The target was small ribosomal subunit protein bS16 from the Patescibacteria group.

Target sequence: MTIIRLTRVGRRNQPFFRVVVTEKSRSTKSKVLEIVGSFNPRDRTKSLVLKKERILYWISKGSQVSDTVHNLLISGGVLTGSKRRVTPKTLKKKKGTVVAAPTKSEKQA

Starting minibinder sequence: DDFIKLKIYKRFKKEFYRMARKSKEFSESKEKQKFAEEIIENFFLDVYENVKKYAPLPYGEKFDPAIFDDSTLKGMSRLLLFIVLN

All structures and binding effects here are computed predictions that only experiments could confirm.

The first trial, P56G+S71A, scored above the starting design and became the incumbent. On the binder's fourth helix, S71 had hydrogen-bonded to the backbone of target N13. Alanine gave up that bond but rested against both N13 and P15, suggesting that a small nonpolar group suited this target loop. Binder loop position 56 made no lasting contact as proline or glycine, though either edit could have contributed.

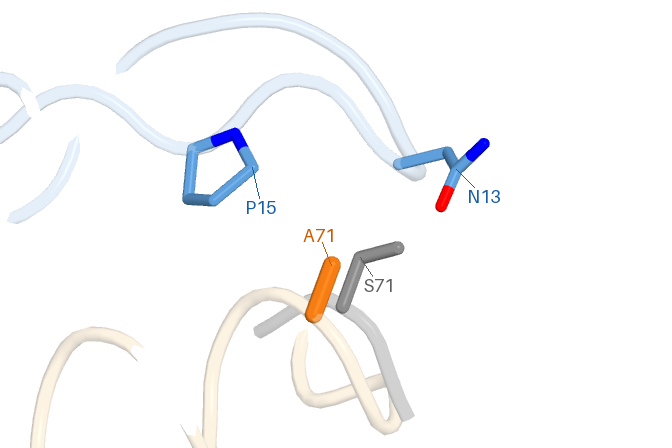
S71A beside target N13 and P15, with the old side chain in gray, the new one in orange and target residues in blue. Here and below, any dashes link polar atoms that lie close in one sampled model; only those that persist from model to model count as bonds in the text.

E41H+D46T scored far below the incumbent. On the binder's third helix, E41 had lain along target P88, K89 and L91 and hydrogen-bonded to the backbone of T90 and L91, while D46 had bonded to target T68. The variant could not be placed reliably on the target. Carboxylates are good hydrogen-bond acceptors, and histidine and threonine may have lacked the geometry to replace them.

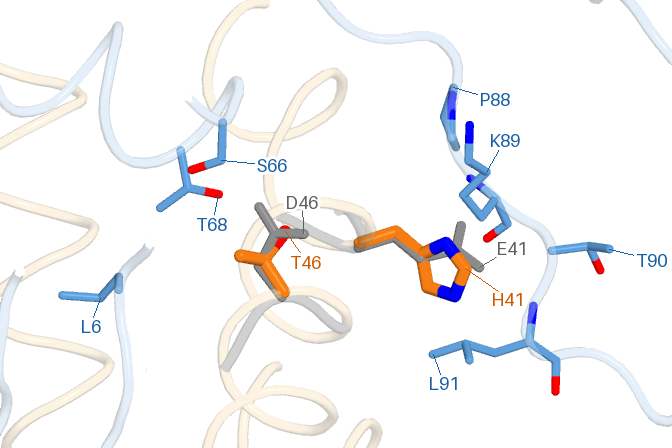
E41H+D46T laid onto the earlier pose, with target S66, T68 and P88 through L91.

The calculation also strongly disfavored F35L+A71F. Binder F35, on the third helix, had leaned on target K83 and R85, and A71 had sat against target N13 and P15. No dependable binding arrangement emerged afterward. A phenyl ring may have been too large for alanine's place, although its effect could not be separated from the loss of the ring at 35.

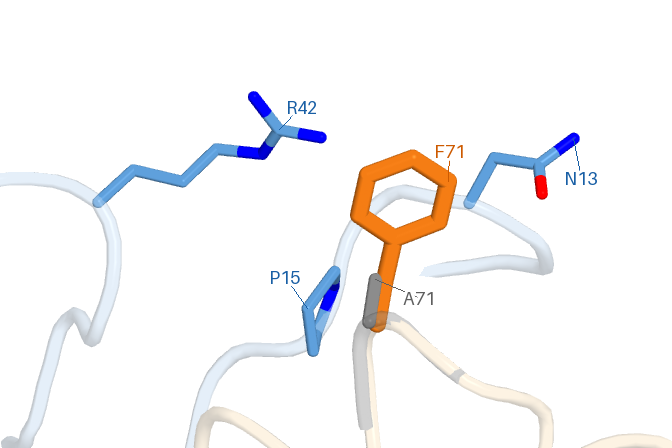
A71F with target N13, P15 and R42.

D46T+V47K came in far below the incumbent, and its position on the target was uncertain. The edits replaced the aspartate that bonded to target T68 and put a lysine where the neighboring valine had grazed target L6 and F17. Losing a hydrogen bond and pushing a charge toward nonpolar side chains were both plausible costs.

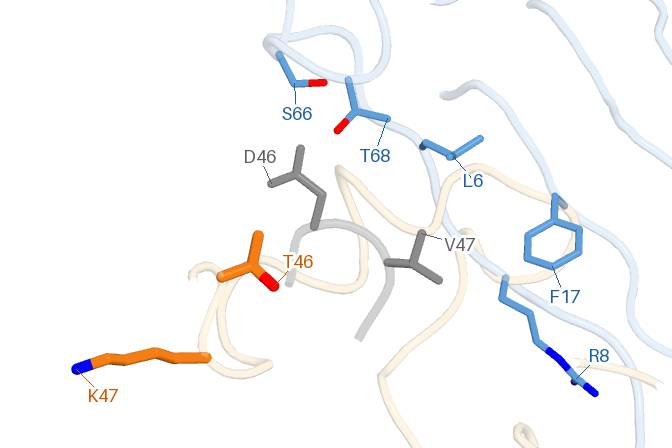
D46T+V47K overlaid on the earlier pose, with target L6, R8, F17, S66 and T68.

F43V+A71L was disfavored by the calculation. Valine at 43, on the third helix, still touched target T68, and leucine at 71 still met target N13 and P15. Elsewhere, some contacts formed, but binder D69 and E41 lost hydrogen bonds to the backbone of target N13 and L91, respectively. Shrinking one side chain while enlarging another may have shifted how the binder sat.

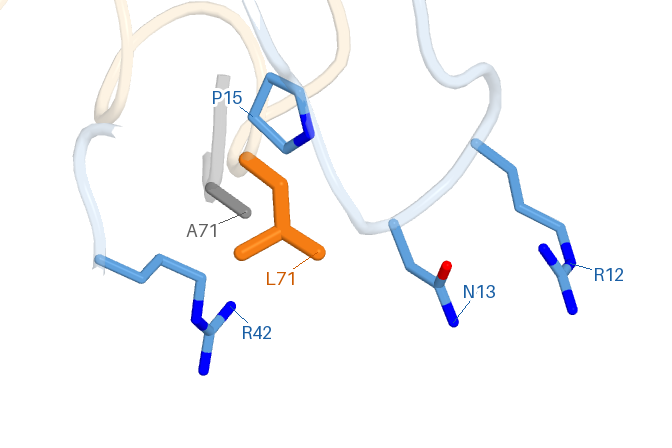
A71L with target R12, N13, P15 and R42.

K53S+F82V scored about level with the incumbent and was not kept. Serine removed a positive charge on the third helix near target R5. On the fourth helix, F82 had nestled against target L48, L72, S75 and G76, a patch that valine only skimmed. Relief from repulsion might have offset the looser packing, or neither edit may have mattered much.

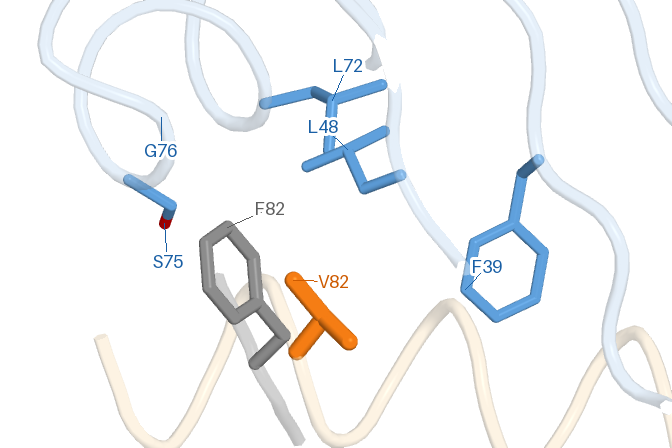
F82V among target F39, L48, L72, S75 and G76.

With A71M+I83M, the design scored below the incumbent. Methionine at 71 touched target P15 but no longer N13. At 83, on the fourth helix, methionine preserved the packing against target N71 and L72 and the backbone hydrogen bonds to target S75 and K83, and also reached T68. That extra reach brought no net benefit, perhaps because two flexible side chains were costly to hold in place.

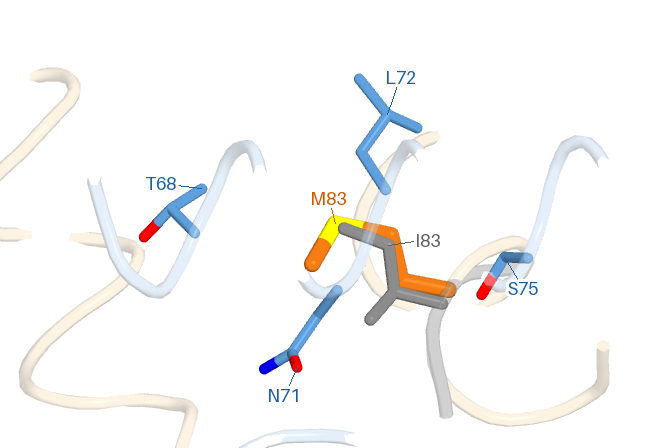
I83M with target T68, N71, L72 and S75.

The calculation favored F3E+R78M, and both edits passed into the new incumbent. R78, on the binder's fourth helix, had lain against target F39 and P41 and bonded to the P41 backbone, but its charge sat close to target R44. Methionine kept the packing while shedding both the bond and the charge, so reduced repulsion was a likely benefit. Position 3, on the first helix, had no persistent target contact before or after, but an indirect contribution remained possible.

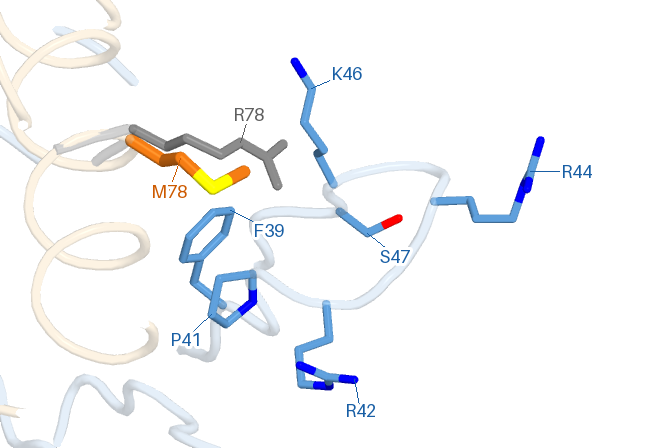
R78M with nearby target residues, including F39, P41 and R44.

E38W+T72K fell far below this new incumbent. E38, on the third helix, had formed a salt bridge with target R85, and T72, on the fourth, had packed against and hydrogen-bonded to target R8. The variant yielded no trustworthy model of the complex. Both edits plausibly worked against these arginines, since tryptophan removed a complementary charge and lysine introduced a repelling one.

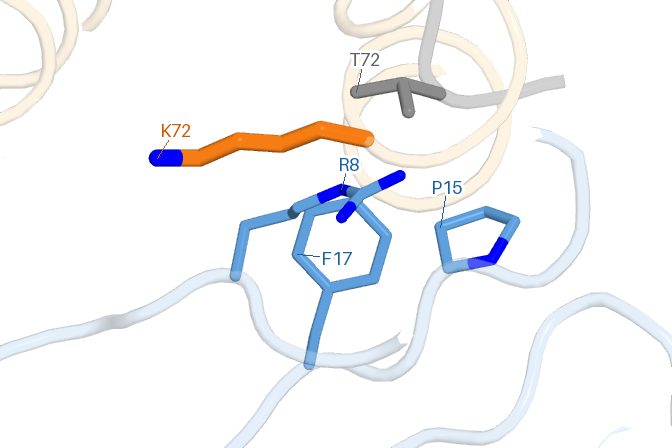
T72K superimposed on the earlier pose, with target R8, P15 and F17.

F44W+V47F, a pair of edits on the third helix, was disfavored. Phenylalanine at 47 reached target L6, T7, R8 and F17, where valine had only brushed L6. Tryptophan at 44, however, lost the original ring's contact with target L91, and binder Y9 lost touch with L91 too. The disrupted packing around that leucine may have outweighed the new contacts, or the ring at 47 may itself have been a strained fit.

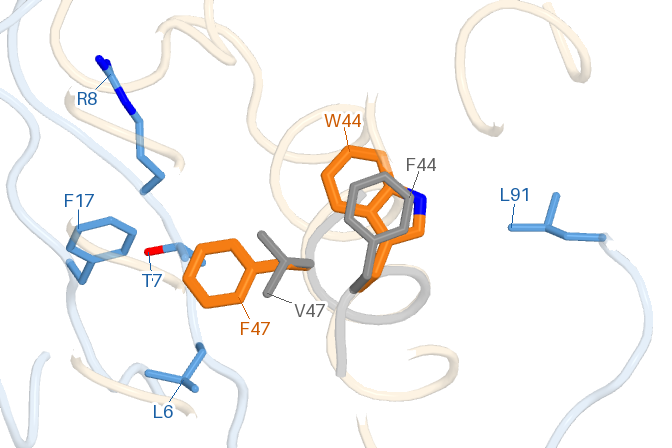
F44W+V47F with target L6, T7, R8, F17 and L91.

N50D+F82L also scored below the incumbent. N50, on the third helix, had hydrogen-bonded to the backbone of target L6, whereas aspartate bonded to T7 and the backbone of R8. Unlike asparagine, a charged aspartate side chain cannot donate a hydrogen bond, which could explain the switch. Leucine at 82 retained target L48 but lost L72, S75 and G76. Since valine there had been tolerated alongside K53S, reduced packing was not a sure explanation.

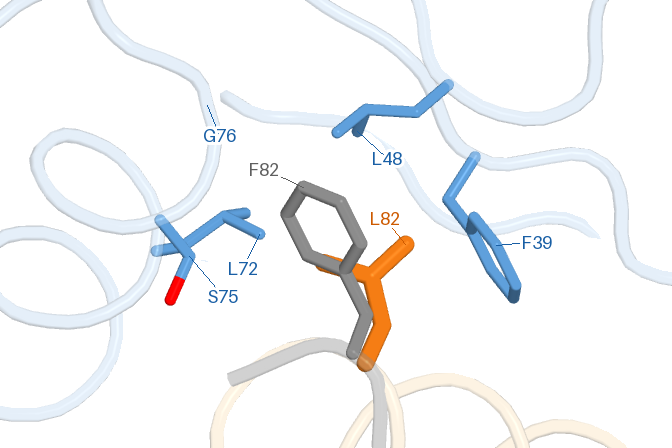
F82L among target F39, L48, L72, S75 and G76.

Y54G+A55Y scored above the incumbent and replaced it. In effect, the edits moved a tyrosine one step along a binder loop. At 54 it had lain against target R5 and hydrogen-bonded to it. At 55, where alanine had made no stable contact, it did the same while also reaching target T7, T22 and S30. Binder F43 and V47 settled against target L6 as well. The ring seemed better placed to cover the target's strands, and glycine may have helped the loop accommodate it.

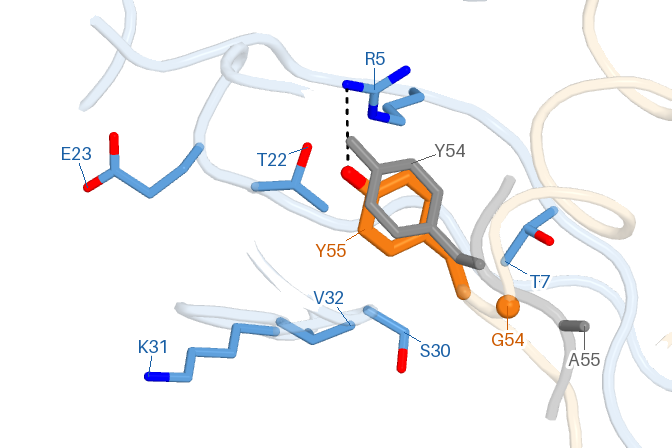
Y54G+A55Y with the old binder laid onto the new pose, near target R5, T7, T22 and S30.

The calculation disfavored M76F+I83V. Both fourth-helix positions kept their partners: 76 still met target F17, and 83 still met target N71 and L72 with its backbone bonds intact. These local contacts did not explain the result. Farther away, binder F43 lost target L6 and N50 lost its packing on target T7, while D46 gained a bond to target S66, hinting at a small shift across the interface.

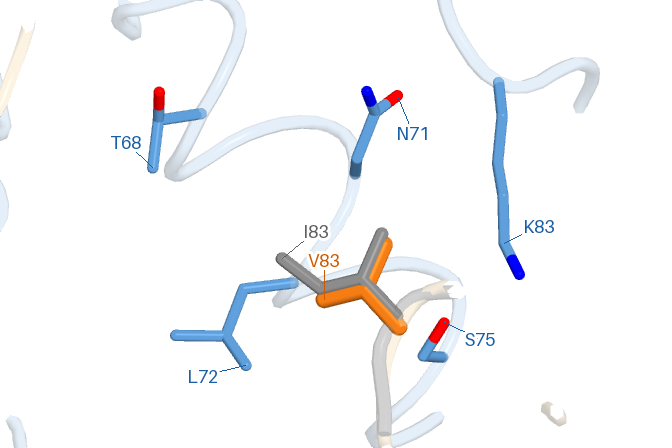
I83V with target T68, N71, L72, S75 and K83.

E41S+I83Y was heavily disfavored. Serine only grazed target P88, giving up glutamate's packing on K89 and L91 and its bonds to the T90 and L91 backbone. It was probably too short to span the gap. Tyrosine at 83 preserved isoleucine's contacts, but neighboring binder F82 lost target L72, so crowding there may have added to the penalty.

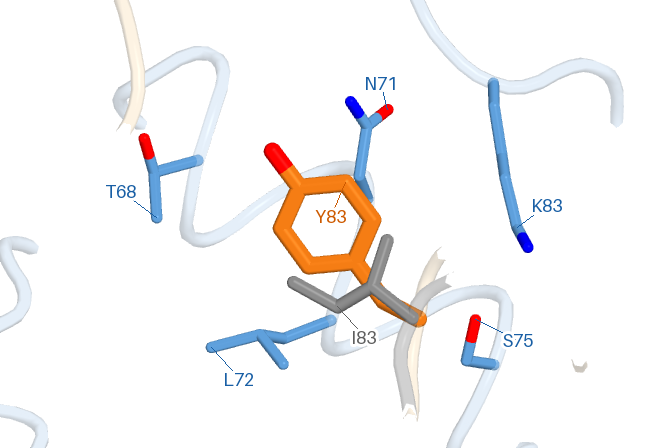
I83Y with target T68, N71, L72, S75 and K83.

F35L+F82Y was neither clearly favored nor disfavored, leaving the incumbent in place. Leucine still lay against target K83 and R85. Tyrosine covered the same patch as F82 and added a hydrogen bond to the backbone of target S75, with no evident net gain. The tolerance of F35L here pointed toward A71F as the likelier problem in the third trial.

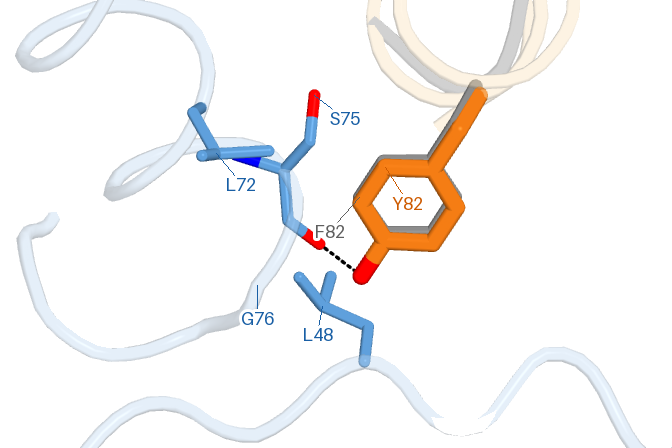
F82Y with target L48, L72, S75 and G76.

F43Y+F44Y scored roughly the same as the incumbent and was not carried forward. The binder's rings stayed against target T68 and L91, respectively, although position 43 lost target L6 and the binder's own L6 lost target L91. Both sites appeared to accept an added hydroxyl, but neither tyrosine found a hydrogen-bond partner on the target.

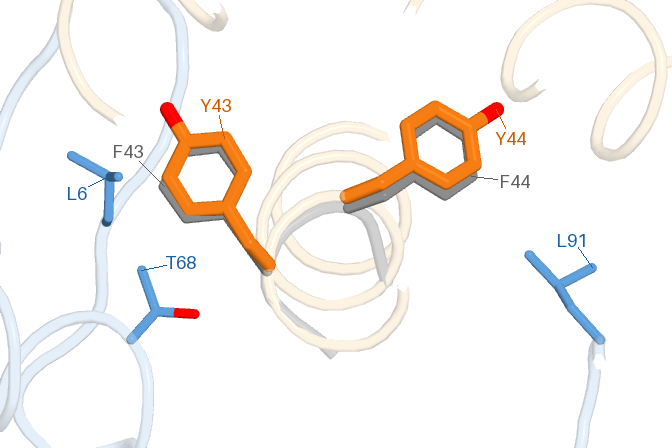
F43Y+F44Y with target L6, T68 and L91.

N42S+N50G landed below the incumbent. On the third helix, N42 had touched target V86 and P88, while the shorter serine kept only V86. In this incumbent, N50 had packed against target R5 and T7 and hydrogen-bonded to R5 and the L6 backbone. Glycine left only faint contact with R5 and T7. Trimming both asparagines probably removed useful reach and polar pairing.

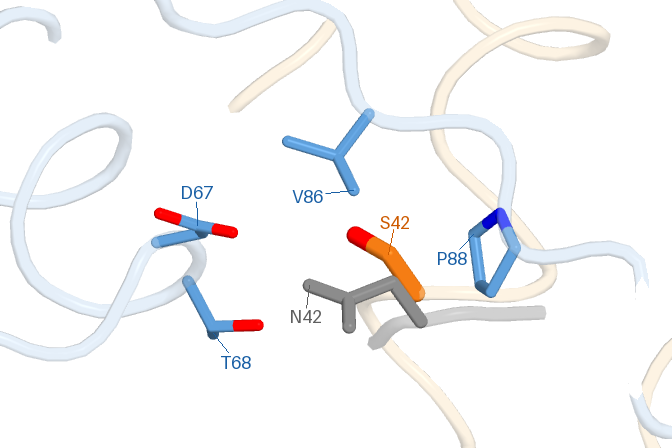
N42S with target D67, T68, V86 and P88.

The calculation likewise disfavored N50G+G56P. Glycine at 50 made a backbone hydrogen bond to target T7 but lacked asparagine's interactions with R5 and L6. Restoring proline at 56 removed light contact with the target stretch from T7 to G10. Every replacement of N50 had scored lower, which suggested that its amide mattered, although each had come with a second edit.

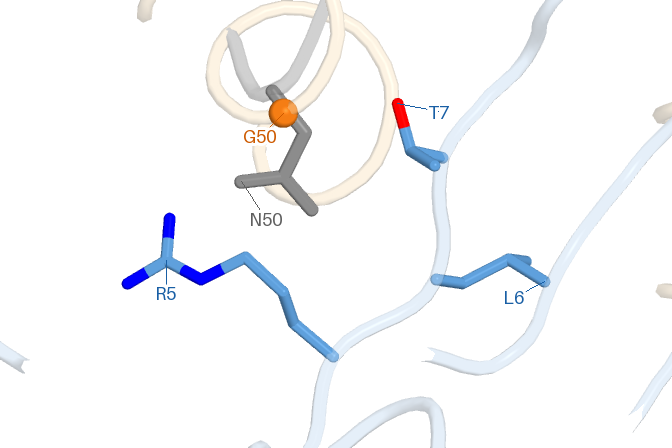
N50G with target R5, L6 and T7.

The best design overall was the incumbent from the twelfth trial, carrying F3E+Y54G+A55Y+P56G+S71A+R78M. It scored far above the start, and its interface was predicted with confidence.

Final sequence: DDEIKLKIYKRFKKEFYRMARKSKEFSESKEKQKFAEEIIENFFLDVYENVKKGYGLPYGEKFDPAIFDDATLKGMSMLLLFIVLN

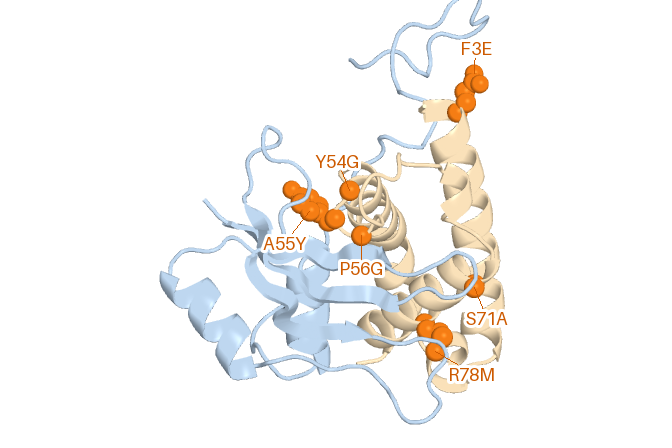
The whole final complex, with the target in pale blue, the binder in pale orange and side chains that differ from the start as orange spheres.

Against this target, the predictions favored an interface carried mainly by the binder's third and fourth helices, though paired edits left each position's share an inference. The third helix called for well-placed polar groups: an acidic E38 opposite target R85, a long acceptor at E41 for the target's T90 and L91 backbone, D46 for target T68, and the N50 amide for target R5 and L6. Nonpolar packing complemented them, with binder L6, Y9, F44 and L45 gathered around target L91. In the loop between the two helices, the preferred arrangement was glycine at 54 and tyrosine at 55, with the ring over target R5, T7 and T22.

On the fourth helix, the predictions favored a small alanine at 71, a neutral hydrogen-bonding threonine at 72, an uncharged methionine at 78, and hydrophobic M76, L79, F82 and I83 across the target's F17, F39, L48 and L72. Binder positions 35, 43, 44 and 82 allowed some conservative variation. The edits to avoid were those that added bulk at 71, enlarged 44 and 47 together, replaced I83, removed the third helix's key polar groups, or put positive charge beside the target's arginines or its nonpolar L6 and F17.